User: The target is a DUF465 domain-containing protein from Betaproteobacteria: MSNKSHLFPEYRELINELKASDSDFLEIFKQHDELDQQIRNMEHGTERGAHIEIENMKKEKLLLKDALYASLRKASAN

The starting minibinder is: SEEARAIRRGLIELMRAVYRAKREGRLDPEALREGLRALKEEAESVKLGRNAQILLEVVIRAVEEEIEEEESQ

Predicted structure:
């Protein structure tokens, strides 16, 4: 189980199920995870990045998070 | 379907292009409206899966908010 699953801990099991069974969900999750890693690398000095680039990358990550959350909500309601 | 996957990829790329343009100070509301219109029409012609439809709704709202923010300047 990934430590980066802090994203929605209350949905941990459903996330693992959807990652395995739904290719659209998996791709959105991968894009979020890759972006999160890139932001972390820039903030921790591993990669250089302008402050404004990091801020906009965080907005992109938040959009992906919103899509994941909406997907989890709809899957759990069914 | 391959068409649904292409729409999903296009939505992700539109989202990235919007934030790149915003970062570079070159956001163009009319170009974004036209891009959104074209994507909406394309998405209506294909039966999207549940998660692709969710992504579409999230991206449309986010792009519309960025357009409103830019035009309020």
């Amino acid at each position: 189980m990934s430590n980066k699953s802090h994203l929605f801990p209350e949905y941990r099991e459903l996330i693992n199920e959807l990652k395995a069974s739904d290719s659209d969900f998996l791709e959105i999750f991968k894009q979020h995870d890759e972006l999160d890693q890139q932001i972390r690398n820039m903030e921790h000095g591993t990669e250089r990045g302008a402050h404004i680039e990091i801020e906009n990358m965080k907005k992109e990550k938040l959009l992906l998070k919103d899509a994941l959350y909406a997907s989890l909500r709809k899957a759990s309601a069914n | 379907s391959e068409e649904a996957r292409a729409i999903r990829r296009g939505l992700i790329e539109l989202m990235r292009a919007v934030y790149r343009a915003k970062r570079e100070g070159r956001l163009d509301p009319e170009a974004l409206r036209e891009g959104l219109r074209a994507l909406k029409e394309e998405a209506e012609s294909v039966k999207l899966g549940r998660n692709a439809q969710i992504l579409l709704e999230v991206v449309i709202r986010a792009v519309e908010e960025e357009i409103e923010e830019e035009e309020s300047q």

All structures and binding effects described here come from computational prediction, not laboratory measurement.

The first round is N51T, where the binder's helix 3 asparagine hydrogen-bonds to target Asp22 and Ser71. What happens?

Model: Predicted affinity rises sharply, making this the current lead. Thr51 keeps both bonds and packs against target Asp24, Phe25 and Ser71. Its methyl group probably adds packing while its hydroxyl satisfies the polar partners.

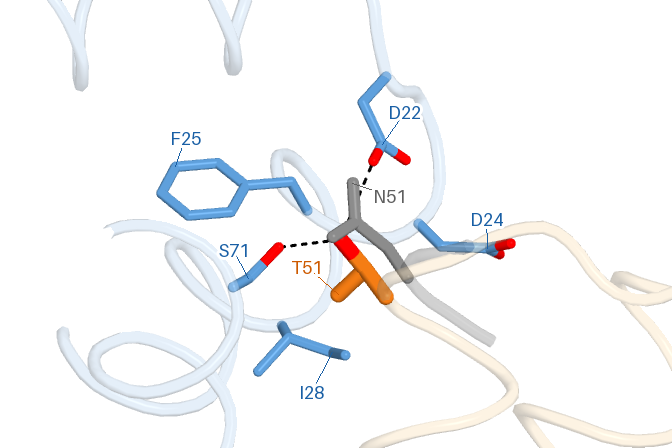
N51T, old side chain gray and new orange, with target Asp22, Asp24, Phe25 and Ser71 in blue. Only one of the repeated predictions is pictured each time, with dashes for its possible hydrogen bonds; only those that persist from model to model count as bonds in the text.

User: What about Y19F, R50P and A52L? On the target, the tyrosine touches Asn56, Lys59, Glu60 and Leu63, the arginine Lys74, and the alanine Asp24.

Model: The trio ranks better and carries forward. Phe19 meets target Asn56 and Lys59, with a backbone hydrogen bond to Asn56; Pro50 grazes target Asp22; Leu52 retains target Asp24. Proline may suit the start of helix 3, but no mutation can be credited alone.

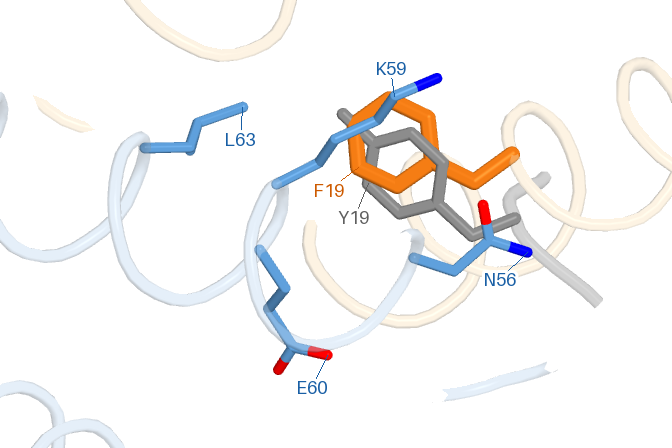
Y19F beside target Asn56, Lys59, Glu60 and Leu63.

User: And F19Y with T51V, changing the ring against target Asn56 and Lys59 and the threonine bonded to target Asp22 and Ser71?

Model: This scores far below the current lead. Tyr19 touches target Lys59 and Leu63. Val51 keeps its packing but loses both hydrogen bonds, so the missing hydroxyl is a plausible cause, though tyrosine may contribute.

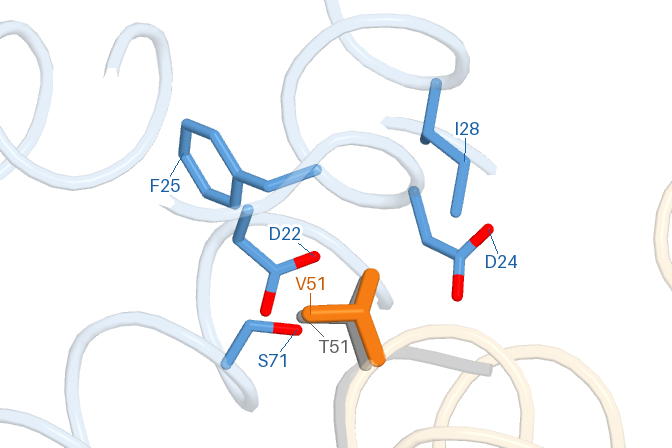
T51V near target Asp22, Phe25 and Ser71.

User: What does E42R do, at a helix 2 position without lasting target contact?

Model: It is predicted to be tolerated, ranking about level, and is not adopted. Arg42 finds no steady partner either, which likely explains why reversing the charge matters little.

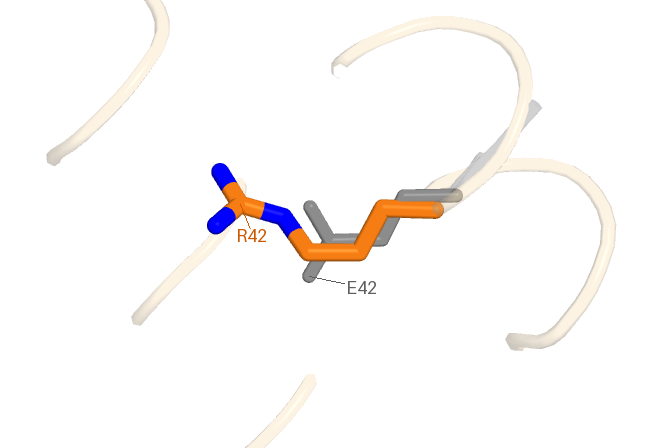
E42R, with no target residue near enough to show.

User: How about R16H, F19Y and R20Y? Binder Arg16 salt-bridges target Glu60, Phe19 meets target Asn56 and Lys59, and Arg20 grazes that asparagine.

Model: Predicted affinity falls. His16 hydrogen-bonds to target Glu60, Tyr19 adds target Glu60 and Leu63, and Tyr20 has no stable partner. Losing the salt bridge might outweigh the extra packing, but the effects are entangled.

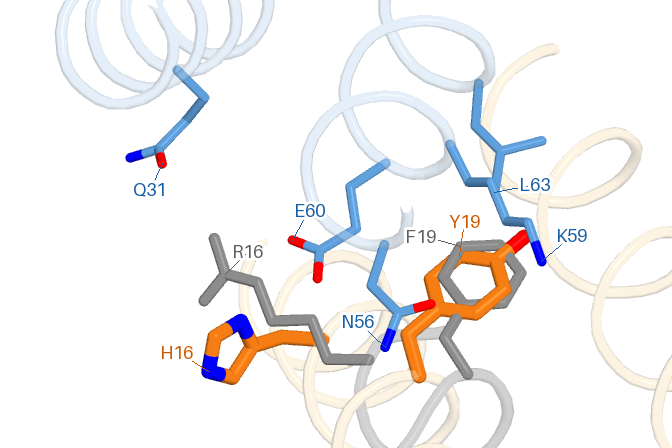
F19Y and R16H with target Asn56, Lys59, Glu60 and Leu63.

User: E66D shortens a binder glutamate that brushes target Lys59. How does it fare?

Model: It ranks worse. Asp66 makes no lasting contact, perhaps because its charge cannot reach the lysine.

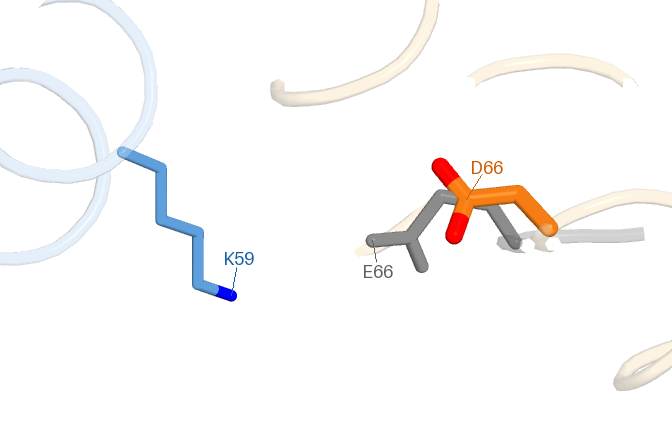
E66D and target Lys59.

User: What of R16L, T51L and L55I? On the target, the arginine pairs with Glu60, the threonine bonds to Asp22 and Ser71, and the leucine touches Ile28.

Model: They are predicted to be severely damaging. No reliable binding arrangement emerges, so new contacts cannot be read. Removing polar partners at two sites may be responsible.

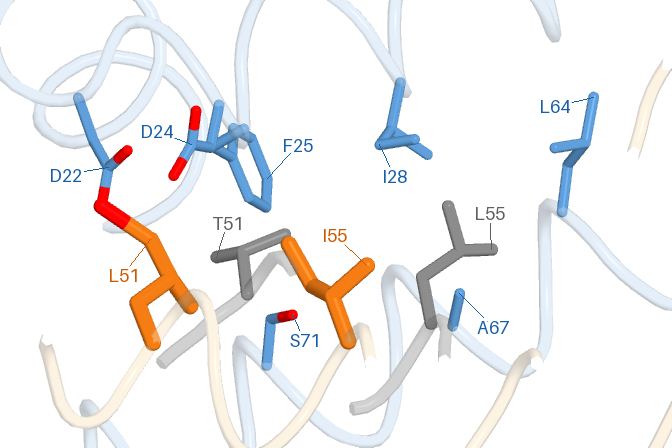
T51L and L55I with target Asp22, Ile28 and Ser71.

User: And F19H alone, replacing the ring against target Asn56 and Lys59?

Model: Predicted affinity falls steeply. His19 retains only packing on target Asn56, while binder Met15 loses target Glu60 and binder Val58 loses target Ala67. The smaller, polar ring probably offers the lysine neither a good nonpolar surface nor an opposite charge.

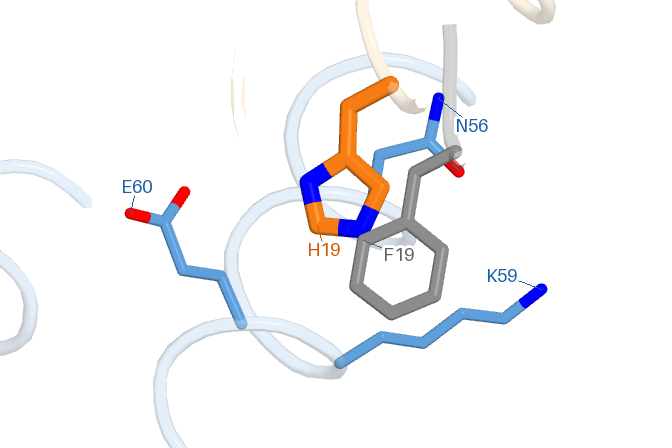
F19H beside target Asn56, Lys59 and Glu60.

User: Suppose F19W replaces that same ring, alongside I12N, whose isoleucine skims target Gln31, Glu60 and Leu64?

Model: The pair ranks far worse. Trp19 spreads over target Asn56, Lys59, Glu60 and Leu63, while Asn12 only brushes target Gln31. Binder Met15 and Val58 lose the same contacts as in the previous round. Either the bulkier ring or the added polarity could unsettle the fit.

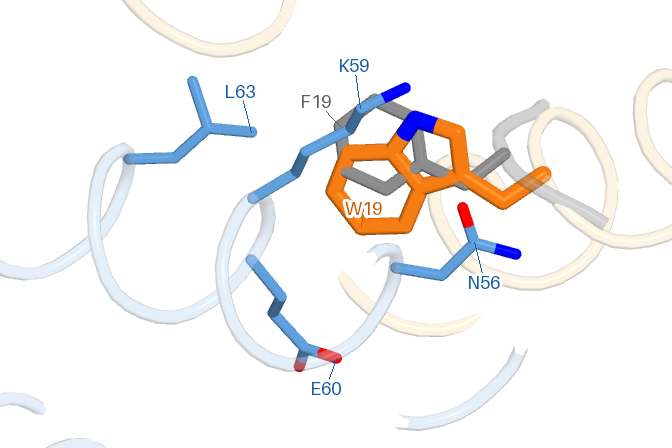
F19W with target Asn56, Lys59, Glu60 and Leu63.

User: V58L changes a helix 3 valine resting on target Leu63 and Ala67. What follows?

Model: It scores above the current lead and replaces it. Leu58 lies against target Asp66 and Ala67, binder Leu55 gains target Leu63 and Ala67, and binder Arg8 hydrogen-bonds to target Gln31. The longer side chain may seat the helix better.

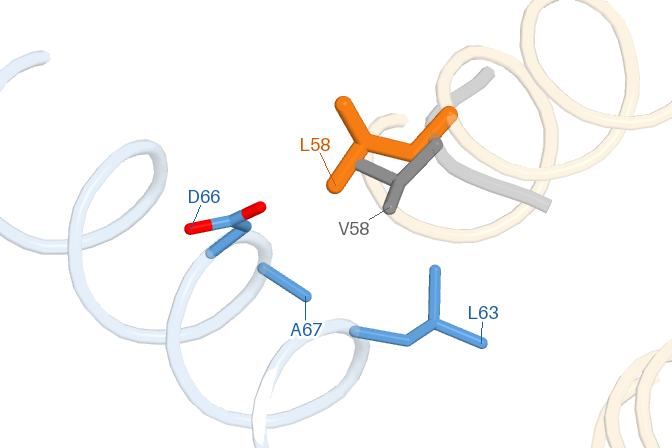
V58L beside target Leu63, Asp66 and Ala67.

User: What about R8Y, G49D and I54D? On the target, the arginine contacts Glu27 and Gln31, the loop glycine grazes Asp24, and the isoleucine covers Ala67, Ala70 and Ser71.

Model: Predicted affinity falls greatly. The binder docks differently: Tyr8 hydrogen-bonds to target Ser71 and the Ala67 backbone, Asp49 grazes target Lys74, and Asp54 disengages. A charge probably suits isoleucine's largely nonpolar patch poorly, though that mutation is not isolated.

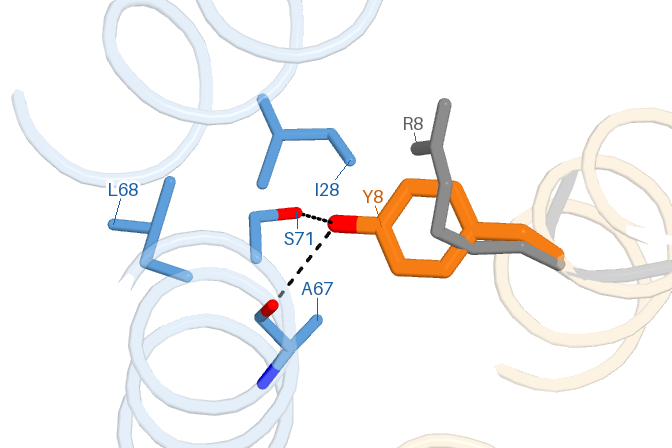
R8Y, with the old binder overlaid on the new pose, near target Ile28, Ala67 and Ser71.

User: And R8Q alone, where arginine lies against target Glu27 and bonds to Gln31?

Model: That ranks worse. Gln8 keeps the hydrogen bond but packs against target Ile28 instead. Positive charge near the target's acidic residues seems useful.

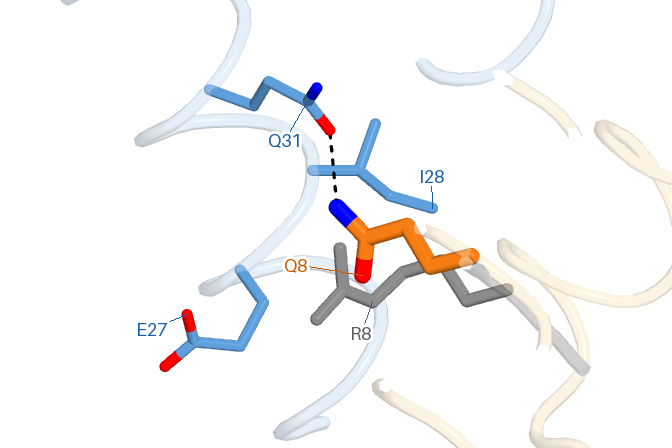
R8Q with target Glu27, Ile28 and Gln31.

User: How do F19E and R20K fare? The phenylalanine now touches target Asn56, Lys59 and Glu60, and the arginine grazes target Asn56.

Model: Predicted affinity is about unchanged, so the current lead stays. Glu19 salt-bridges target Lys59, while Lys20 has no steady contact. Charge pairing may compensate for the lost ring packing.

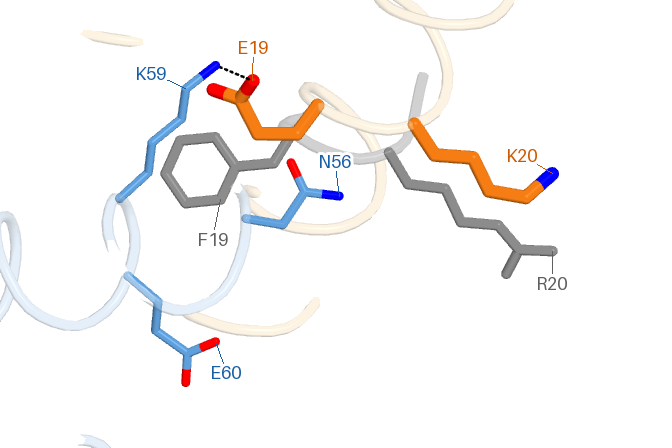
F19E and R20K near target Asn56, Lys59 and Glu60.

User: What happens with G49K and L55W? The glycine brushes target Asp24, and the leucine rests on target Leu63 and Ala67.

Model: The pair is predicted to be advantageous and joins the current lead. The binder shifts, placing Trp55 against target Glu27, Ile28, Gln31 and Leu64. Binder Arg8 now salt-bridges target Asp24 and bonds to the target's Ser23 backbone, while binder Arg16 loses its salt bridge. Lys49 has no stable partner, so the broad ring is the likelier contributor, though untested alone.

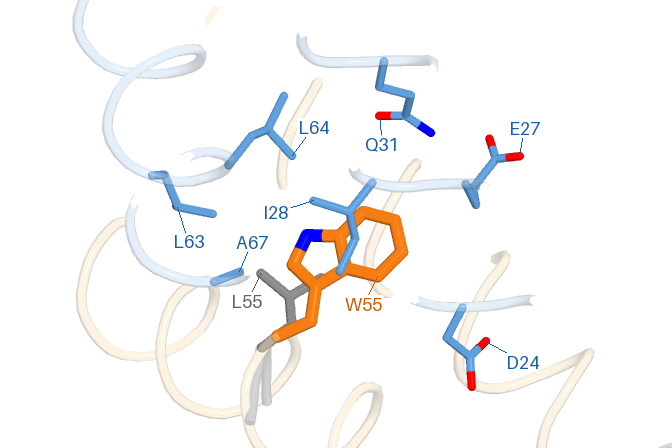
L55W among target Glu27, Ile28, Gln31 and Leu64.

User: And R8Y, K22H and I54A? On the target, the arginine engages Ser23, Asp24 and Glu27, the lysine skims Asn56, and the isoleucine covers Ala67, Ala70 and Ser71.

Model: They score far below the current lead. The binder cannot be placed with confidence, possibly because a salt bridge and a nonpolar anchor disappear together.

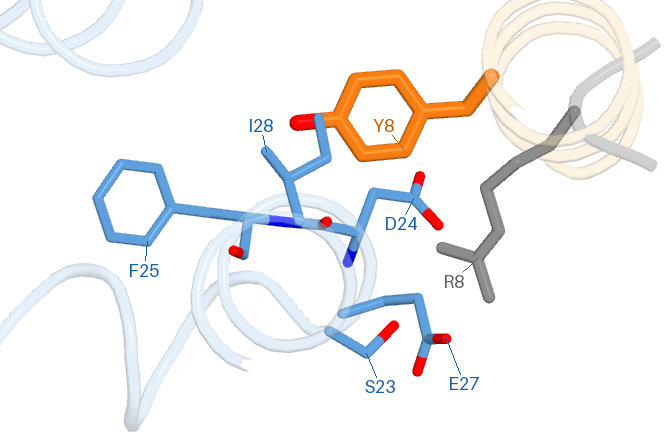
R8Y with target Ser23, Asp24 and Glu27.

User: T51N restores asparagine where threonine bonds to target Asp22 and Ser71 and packs against Asp24, Phe25 and Ser71. What results?

Model: Predicted affinity falls. Asn51 keeps both hydrogen bonds but packs only against target Asp22, supporting the idea that threonine's advantage is packing.

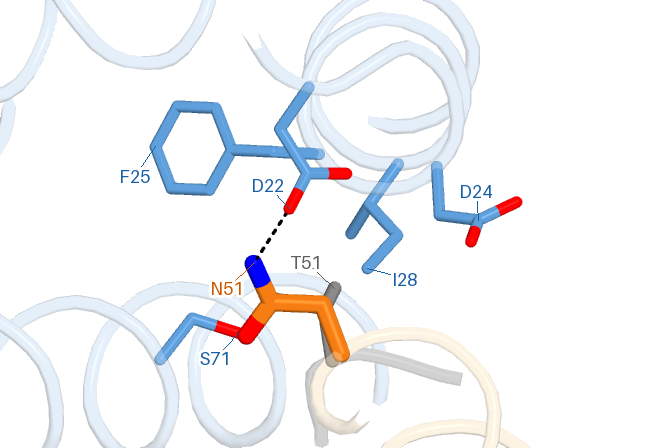
T51N near target Asp22, Asp24, Phe25 and Ser71.

User: What about R8Y with E69K? The arginine contacts target Ser23, Asp24 and Glu27, and the glutamate grazes target Lys59.

Model: This ranks much worse. The binder shifts, Tyr8 meets target Ile28 and Gln31, and Lys69 finds no lasting partner. Losing arginine's salt bridge probably hurts, though the added lysine may too.

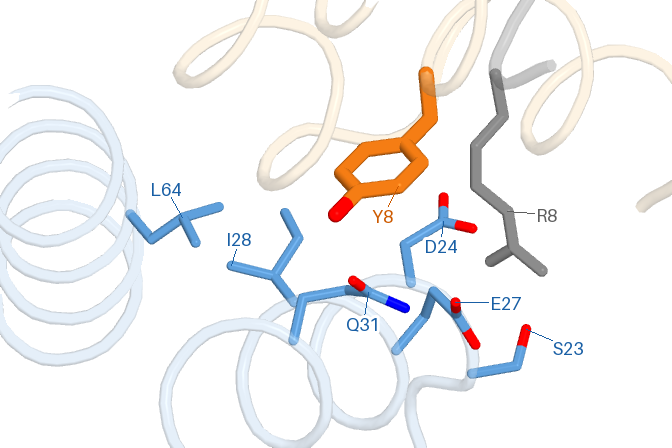
R8Y beside target Asp24, Glu27, Ile28 and Gln31.

User: And R23A, P50I and W55L? On the target, the arginine touches Glu53, the proline Lys74, and the tryptophan Glu27, Ile28, Gln31 and Leu64.

Model: They are predicted to be damaging. Ala23 skims target Ile52 and Asn56, Ile50 keeps target Lys74, and Leu55 retains only target Ile28. Reduced coverage at position 55 is plausibly part of the cost.

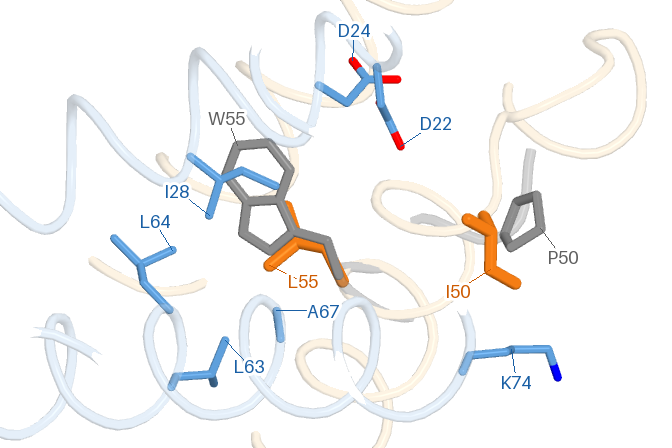
W55L and P50I with target Ile28, Leu64 and Lys74.

User: What does R16K do, where arginine now only brushes target Gln31 and Glu60?

Model: It ranks about the same and is not kept. Lys16 salt-bridges target Glu60; the contacts do not explain why this brings no gain.

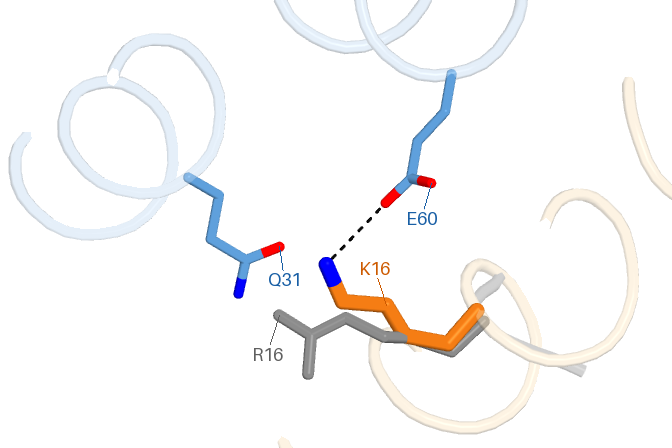
R16K near target Gln31 and Glu60.

User: Which design ranks best overall?

Model: The lead from the G49K and L55W round, which scores far above the start. It carries Y19F, G49K, R50P, N51T, A52L, L55W and V58L: SEEARAIRRGLIELMRAVFRAKREGRLDPEALREGLRALKEEAESVKLKPTLQIWLELVIRAVEEEIEEEESQ

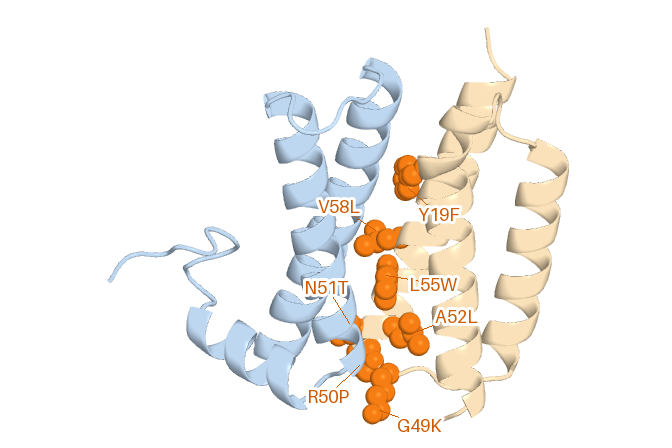
The final complex, target pale blue and binder pale orange, with side chains changed from the start as orange spheres.

User: What does this target want from a binder?

Model: On binder helix 3, the predictions favor threonine at 51, combining packing with hydrogen bonds to target Asp22 and Ser71. They also favor substantial nonpolar side chains: leucine at 58 against target Leu63, Asp66 and Ala67 and, judging from combined mutations, isoleucine at 54 over target Ala67 and Ala70 and tryptophan at 55 spanning target Ile28 and Leu64.

On helix 1, they favor arginine at 8, beside target Asp24 and Glu27, and phenylalanine at 19 against target Lys59, with glutamate a possible alternative. Binder position 16 accepts arginine or lysine, while 66, back on helix 3, prefers glutamate to aspartate for reaching target Lys59.

The predictions disfavor histidine at 19, glutamine at 8 and asparagine at 51. Combinations that put tyrosine at 8, a purely nonpolar residue at 51, or alanine or aspartate at 54 all rank far worse.